# A helical minibinder against a DUF4426 domain

The target is a DUF4426 domain-containing protein from Pseudomonadota. Its binding site spans a face of strands, a helical stretch and neighbouring loops.

Target sequence: MKILTNMLLFCLVFISAPSYAEIQKFGDLDVNYNVITTDTLAPQVAKTYSIERSKNRLLLTVAVSRPDERGASRAVTADVTAYAVNMIAQHRKIEMRRISEGEAIYYIGDFPFAAPDFLRFTINIAEPGSGRPHKIEFQRNFEKF

The starting binder has 64 residues and three helices: SSEEEAEELNEALKKEAEALFEKAKKYKDANALFQFLQAVRQMPNEEEGDELFEEMMEYVAEQQ

Backbone model:
């Protein structure tokens, strides 16, 4: 069993809070995604990607991959779009941009928000030449401290 | 205590990030590198997170 599988199982057993990233599968396509407040970013990470660190900003990160013949994950270039709907039904488009780091390709979009709120996210993923995009829907509750 | 909880979280994230980075380098595994970045991004110890991030950037630069 792969270390990543054990890590996800470990998080479910010991921490019921959000995992570091979630995985949605569409056939052999793996879509990993994560939402965090930008104040949790290490300072060098935020600087490198020109992201303002703030408790009132969210970062959506999406990575698309497919296993090669040996089971190693290979990054897939795709059209990734996203939006969020808050608890008063306001729609916010999330401007996604592509980042390439060695063998990794991922898409990031940071945007402002105000806690407390309940956000419903929609991510659409379309591979070039694909006839049908894939959709991920998920929700996050943000409590004010 | 919240300090002990942060230290425990940091040690867990650091250990996992190091394992993920080794897997990413050995197999050129895109998911492992992505998960490494997610772990590093959330490390309570900002200095250690920055150090691991810099190691990844050096690795990426050497892939030329």
């Amino acid at each position: 069993m792969k270390i990543l599988t054990n890590m996800l199982l470990f998080c479910l057993v010991f921490i019921s809070a959000p995992s570091y990233a979630e995985i949605q599968k569409f056939g052999d396509l793996d879509v990993n995604y994560n939402v965090i407040t930008t104040d949790t970013l290490a300072p060098q990470v935020a600087k490198t990607y020109s992201i303002e660190r703030s408790k009132n900003r969210l970062l959506l990160t999406v990575a698309v991959s497919r296993p090669d013949e040996r089971g190693a994950s290979r990054a897939v270039t795709a059209d990734v779009t996203a939006y969020a709907v808050n608890m008063i039904a306001q729609h916010r488009k999330i401007e996604m941009r592509r980042i390439s780091e060695g063998e990794a390709i991922y898409y990031i979009g940071d945007f402002p928000f105000a806690a407390p709120d309940f956000l419903r996210f929609t991510i659409n993923i379309a591979e070039p030449g694909s006839g049908r995009p894939h959709k991920i829907e998920f929700q996050r509750n943000f409590e004010k401290f | 205590s919240s300090e002990e909880e942060a230290e425990e979280l940091n040690e867990a994230l650091k250990k996992e990030a190091e394992a993920l980075f080794e897997k990413a380098k050995k197999y050129k595994d895109a998911n492992a590198l992505f998960q490494f970045l997610q772990a590093v991004r959330q490390m309570p110890n900002e200095e250690e997170g920055d150090e691991l991030f810099e190691e990844m950037m050096e690795y990426v630069a050497e892939q030329q």

All structures and binding outcomes here are computer predictions, not measurements. Substitutions always refer to the binder, and each candidate is built on and compared with the current lead, initially the starting design.

## Contacts along helices 2 and 3

As a result of M57T, predicted affinity is lost. The binder's M57, in helix 3, packs against target E101. Threonine is shorter and less suited to a helix, which may explain why no reliable binding pose emerges.

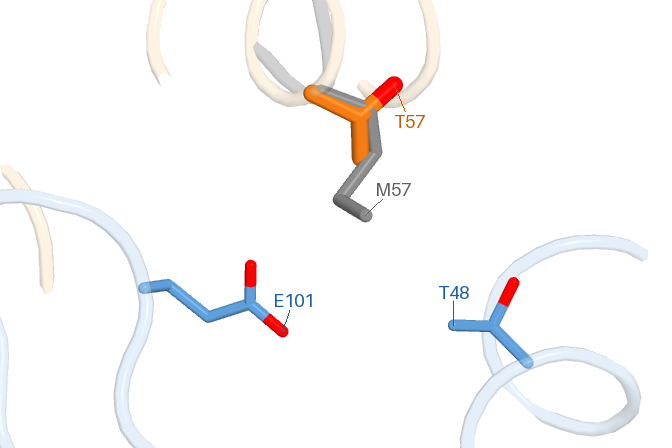
M57T overlaid on the lead's pose near target T48 and E101, with the old side chain gray, the new one orange and target residues blue. Only one of the repeated predictions is pictured each time, with dashes for its possible hydrogen bonds; the discussion ignores those that don't recur across predictions.

With Q38S, the modelled complex seems more loosely bound and its arrangement is uncertain. In helix 2, the binder's Q38 rests on target Y20 and hydrogen-bonds to target N34. Serine probably lacks the reach for either.

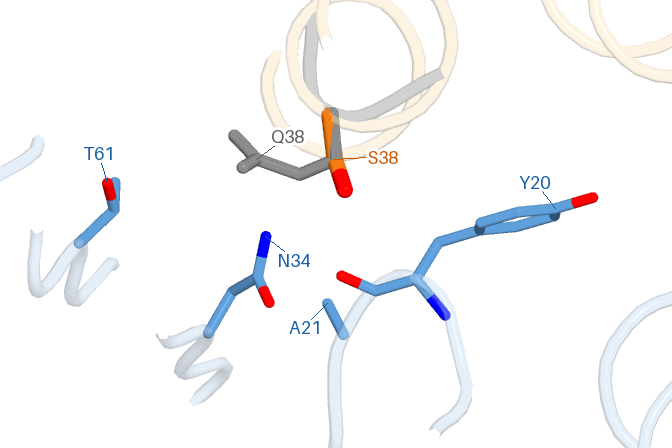
Q38S overlaid on the lead's pose near target Y20, N34 and T61.

## The loop and the start of helix 2

Once L20R, D29Y and E46S are made together, binding is expected to decrease. The binder's L20 has no steady target contact, but its D29 hydrogen-bonds to the backbone of target S73, and its E46 forms a salt bridge with target R53. Losing either acid could matter, though no dependable pose shows which.

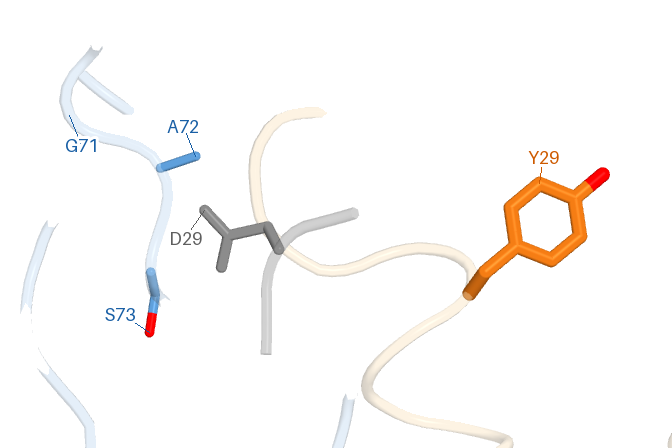
D29Y overlaid on the lead's pose beside target G71, A72 and S73.

The A30G variant's predicted affinity decreases, and its docking is unresolved. The binder's A30 makes a backbone hydrogen bond with target S73 and packs on target R74 and A75. Glycine removes the methyl group and may loosen the start of helix 2.

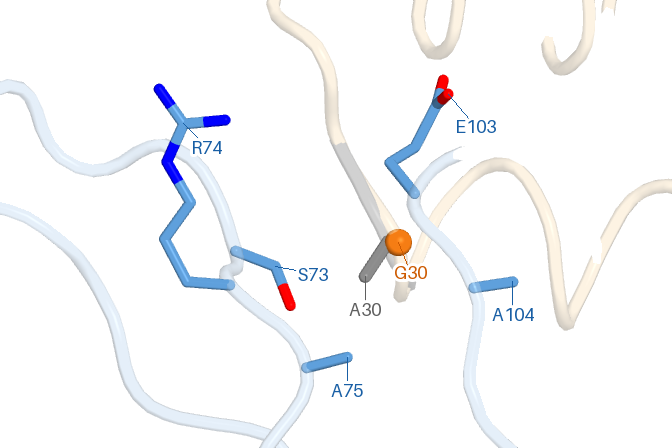
A30G overlaid on the lead's pose near target S73, R74 and A75.

As a result of A30V, computed affinity falls, again without a settled pose. A branched side chain may crowd the spot where the binder's backbone meets target S73.

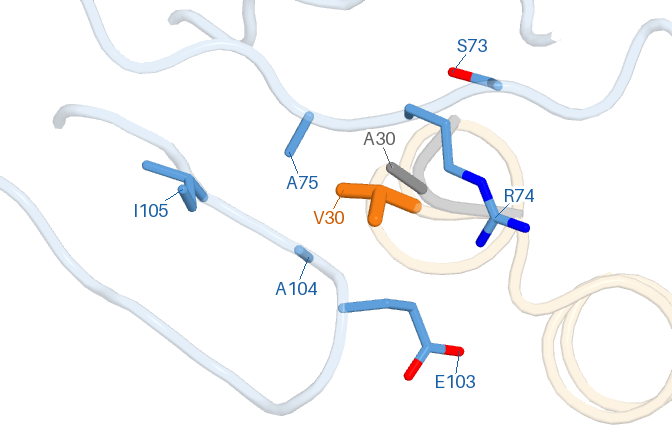
A30V overlaid on the lead's pose near target S73, R74, A75 and I105.

With K28R, L33Y and F34M, the modelled complex seems looser and has no convincing geometry. In the lead, K28 bonds through its backbone to target R74, L33 packs on target E103 and A104, and F34 touches target A21, N32, T61, A63 and Y106. Losing that well-surrounded ring is a plausible cause, but it is not tested alone.

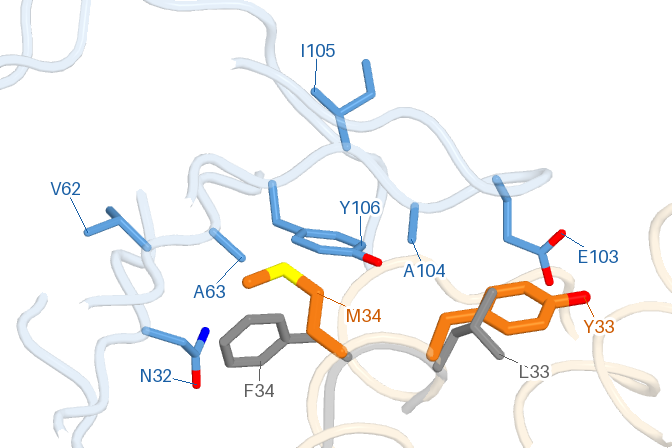
F34M and L33Y overlaid on the lead's pose near target N32, A63, A104 and Y106.

Once A30E is introduced, binding is expected to weaken, with no clear pose. The nearby target R74 evidently does not make an acid welcome. Since smaller, branched and charged replacements all fare worse, alanine appears to fit this spot closely.

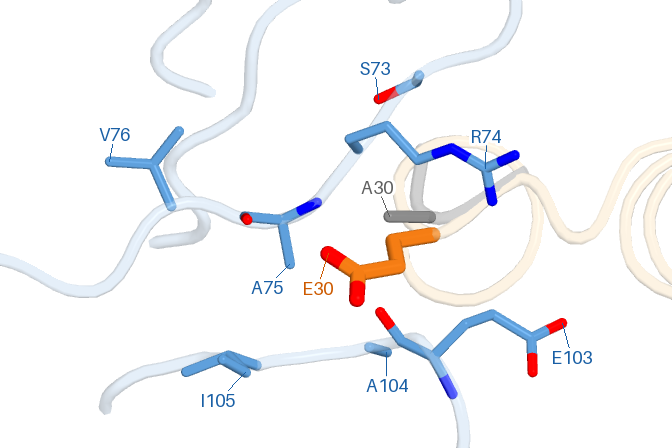
A30E overlaid on the lead's pose near target S73 through V76.

The L33I variant's predicted affinity drops, and its placement is unreliable. Isoleucine is as hydrophobic as leucine but branches nearer the backbone, so packing against target E103 and A104 may depend on shape.

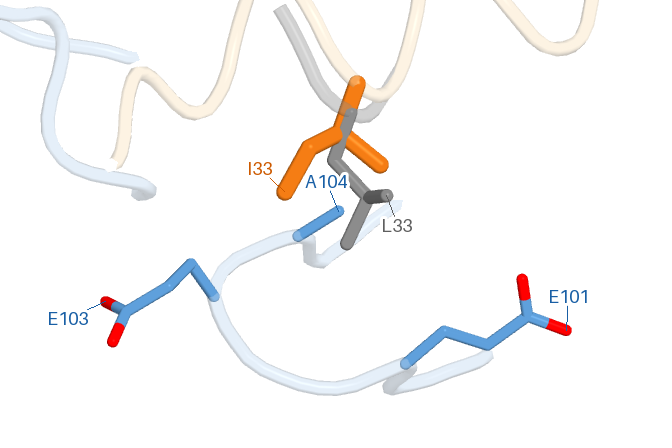
L33I beside target E101, E103 and A104.

## Helix 1 and the wider binding face

As a result of L20R and A24F, modelled affinity is lost, along with a trustworthy pose. The binder's L20 makes no lasting target contact and its A24 only grazes target E103, so the contacts do not explain the result.

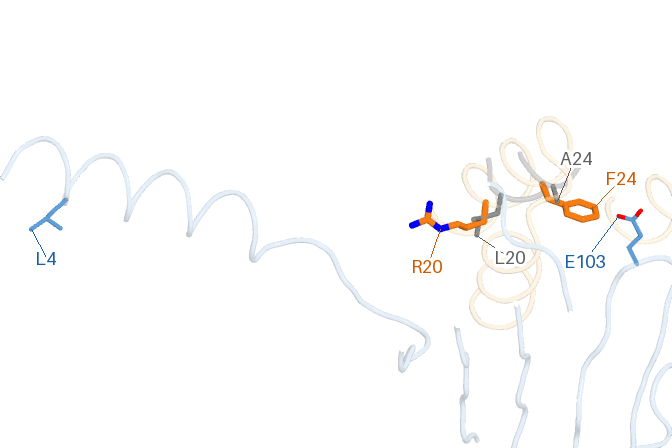
L20R and A24F with target L4 and E103.

With D29R, L37V and D50E, the predicted complex seems more loosely bound. In the lead, D29 and D50 hydrogen-bond to the backbones of target S73 and Q44, respectively, while L37 packs on target Y106. The charge reversal or the shorter valine could be responsible, but the uncertain pose leaves this open.

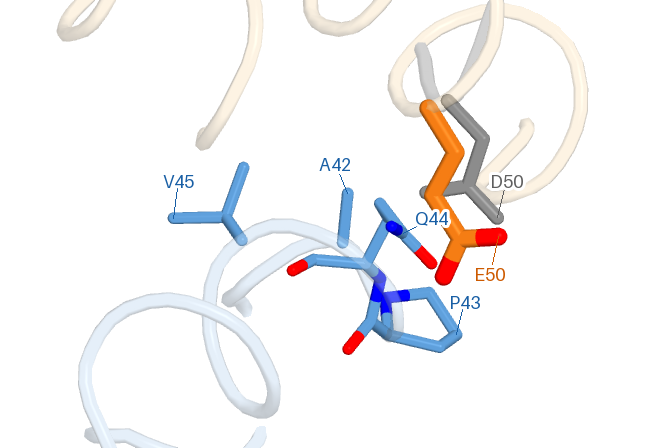
D50E overlaid on the lead's pose beside target A42 through V45.

Once Q35N, E46D and F53H are combined, binding is expected to increase greatly, and this candidate becomes the current lead. The binder's N35 packs on target Y20, replacing glutamine's hydrogen bond to target N32. Its D46 gives up the salt bridge and lies against target A42 and P43. Its H53 keeps phenylalanine's packing on target V45, T48 and Y49 and adds a hydrogen bond to that tyrosine, which a polar ring can supply.

Helix 1 also gains contacts with target P18 and Y20, while the binder's R41, D50 and M57 lose interactions with target T61, Q44 and E101, respectively. The changes are widespread, and no single substitution can take the credit.

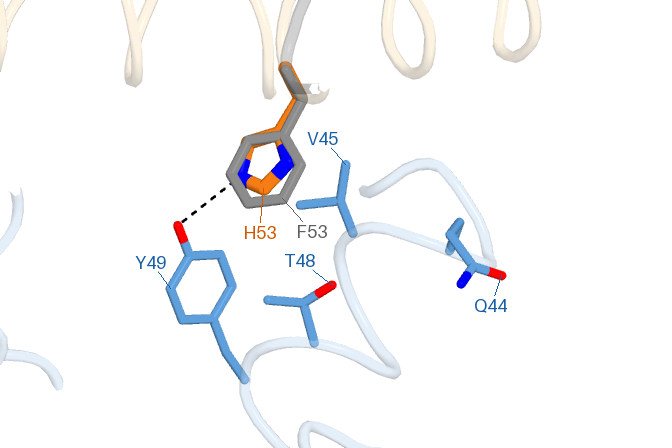
F53H among target Q44, V45, T48 and Y49.

The L13A, N35S and D50S variant's predicted affinity decreases sharply, with no credible pose. In the lead, L13 covers target P18 and Y20, N35 also meets target Y20, and D50 only brushes the target. Shortening all three probably strips useful packing, especially around that tyrosine.

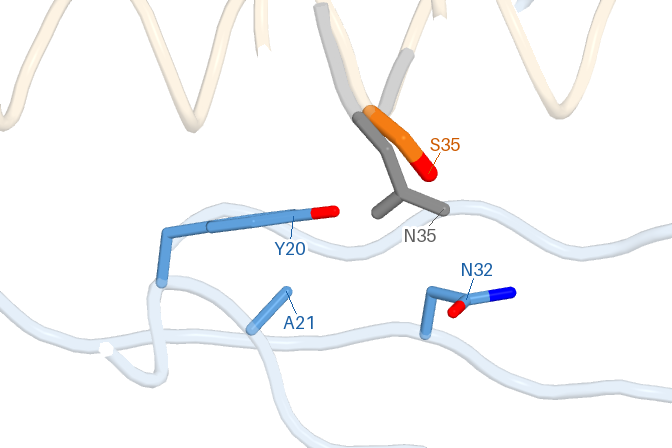
N35S overlaid on the lead's pose near target Y20, A21 and N32.

As a result of K28R, F34Y and H53V, much of the computed affinity is lost and the docking becomes uncertain. The lead's K28 touches target R74 and E103. Tyrosine adds a hydroxyl where the binder's F34 sits closely against the target's strands, and valine cannot reproduce histidine's hydrogen bond to target Y49. Any of the three could contribute.

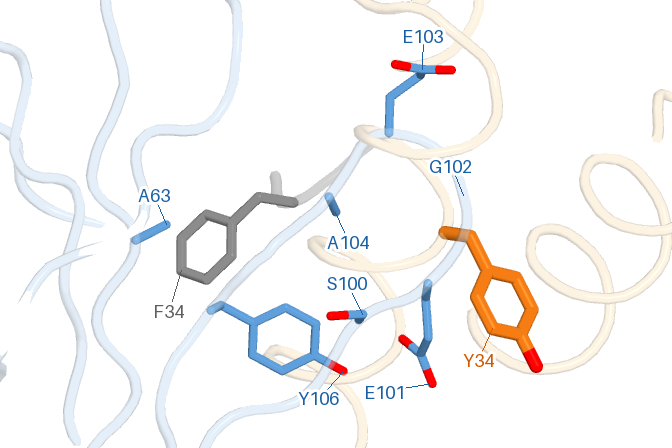
F34Y overlaid on the lead's pose near target A63, E103, A104 and Y106.

## The end of helix 2

With E16W, R41Y and H53L, the modelled complex seems far looser and lacks a well-defined pose. The lead's E16 packs on target Y20, while its R41 touches target L41 and hydrogen-bonds to target Y106. Leucine again removes the polar ring at binder position 53, but two bulky additions obscure the cause.

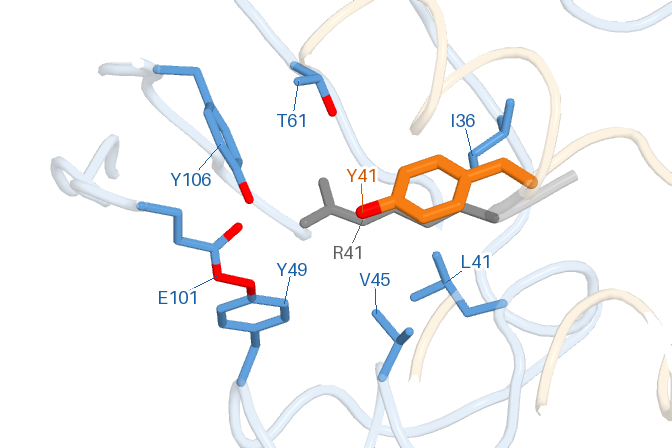
R41Y among target I36, L41, V45, Y49 and Y106.

Once R41F is made alone, binding is expected to increase, and this candidate becomes the current lead. Arginine's hydrogen bond to target Y106 goes, but the binder's F41 packs against target I36, L41, V45, Y49 and L59, and its backbone bonds to target T40. This largely hydrophobic pocket probably suits a nonpolar ring better than a charge. The binder's Q38 also gains a hydrogen bond to target T61, while its Q42 loses one to target Y20.

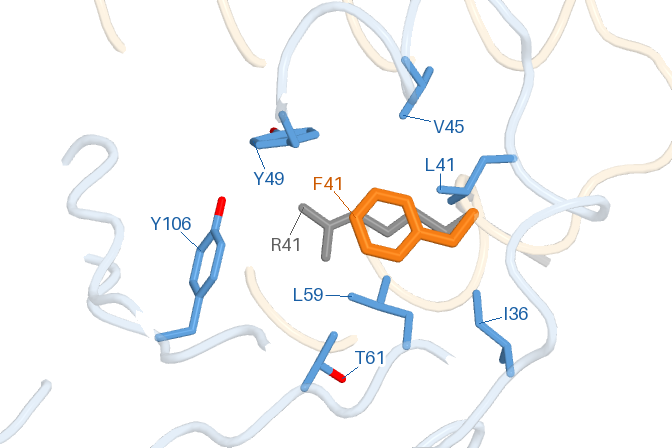
R41F among target I36, L41, V45, Y49 and L59.

The F41N and M56A variant's predicted affinity falls steeply. The binder's N41 keeps the backbone bond to target T40 but packs only on target L41, and its H53 loses touch with target T48. Since the binder's M56 only skims target Y49 and E101, emptying the pocket is the likelier cause.

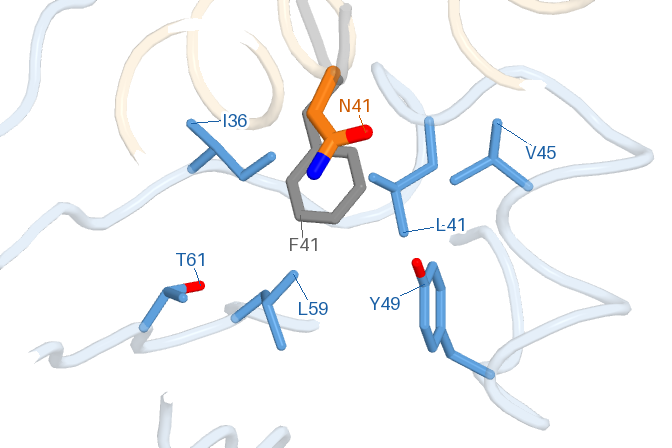
F41N among target I36, L41, V45, Y49 and L59.

## The start of helix 3

As a result of D46N, predicted affinity is neither gained nor lost to any clear degree, so the lead keeps D46. Asparagine packs on target A42 and P43 just as aspartate does, suggesting that charge matters little here. New hydrogen bonds from the binder's D50 to the backbone of target Q44 and V45 bring no net benefit.

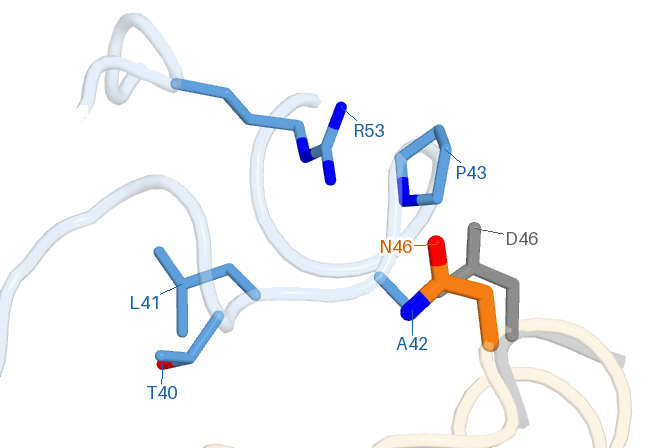
D46N near target A42, P43 and R53.

With G49A and D50E, the modelled complex seems more tightly bound, and both are kept. The binder's A49 lightly touches target A42 and V45 and may steady helix 3 better than glycine. Its longer E50 still packs on target Q44, now also reaching target A42 and hydrogen-bonding to the backbone of target Q44. Their contributions cannot be separated, but the earlier loss with D29R and L37V does not rule out glutamate here.

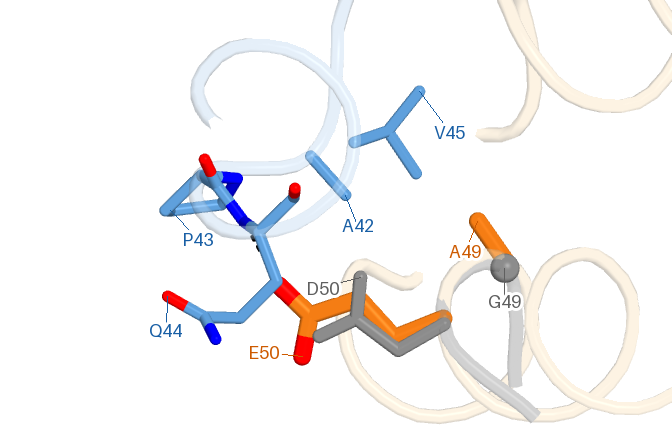
D50E and G49A beside target A42, P43, Q44 and V45.

## What this target wants from a binder

The best design carries Q35N, R41F, E46D, G49A, D50E and F53H. It is predicted to bind far better than the starting design, with a confidently modelled interface.

Final sequence: SSEEEAEELNEALKKEAEALFEKAKKYKDANALFNFLQAVFQMPNDEEAEELHEEMMEYVAEQQ

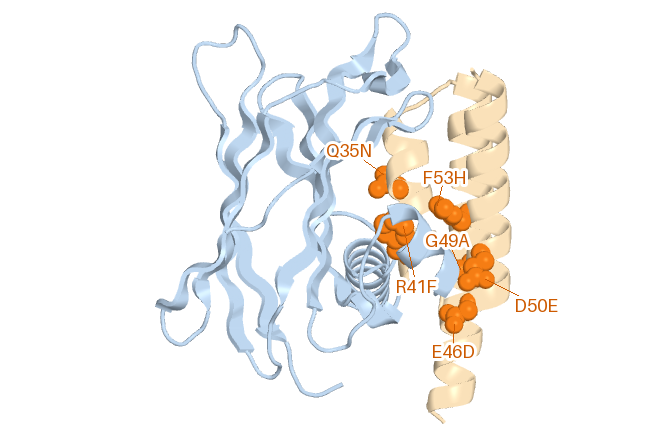
The final complex, with the target pale blue, the binder pale orange and side chains that differ from the start as orange spheres.

The predictions favor a hydrophobic core along binder helix 2. The clearest evidence is for phenylalanine at 41, filling the pocket lined by target I36, L41, V45, Y49 and L59. The binder's F34 and L37 cover the target's strands around Y106, though neither is varied alone. Single substitutions support keeping alanine at binder position 30, leucine at 33 and a long polar side chain such as glutamine at 38. The binder's D29 and N31 hold target S73 through hydrogen bonds.

Against the target's helix, the favored binder combination is a polar ring at 53, aspartate or asparagine at 46, alanine at 49 and glutamate at 50. Binder N35 and helix 1 packing around target P18 to Y20 also accompany the stronger predictions.

The predictions argue against resizing binder position 30, placing isoleucine at 33, shortening 38, or putting a charged or small polar residue at 41. Threonine at 57 is also disfavored, at least in the starting design. Substitutions seen only in weaker combinations, including tyrosine at 34 or 41 and aliphatic residues at 53, call for caution but remain individually untested.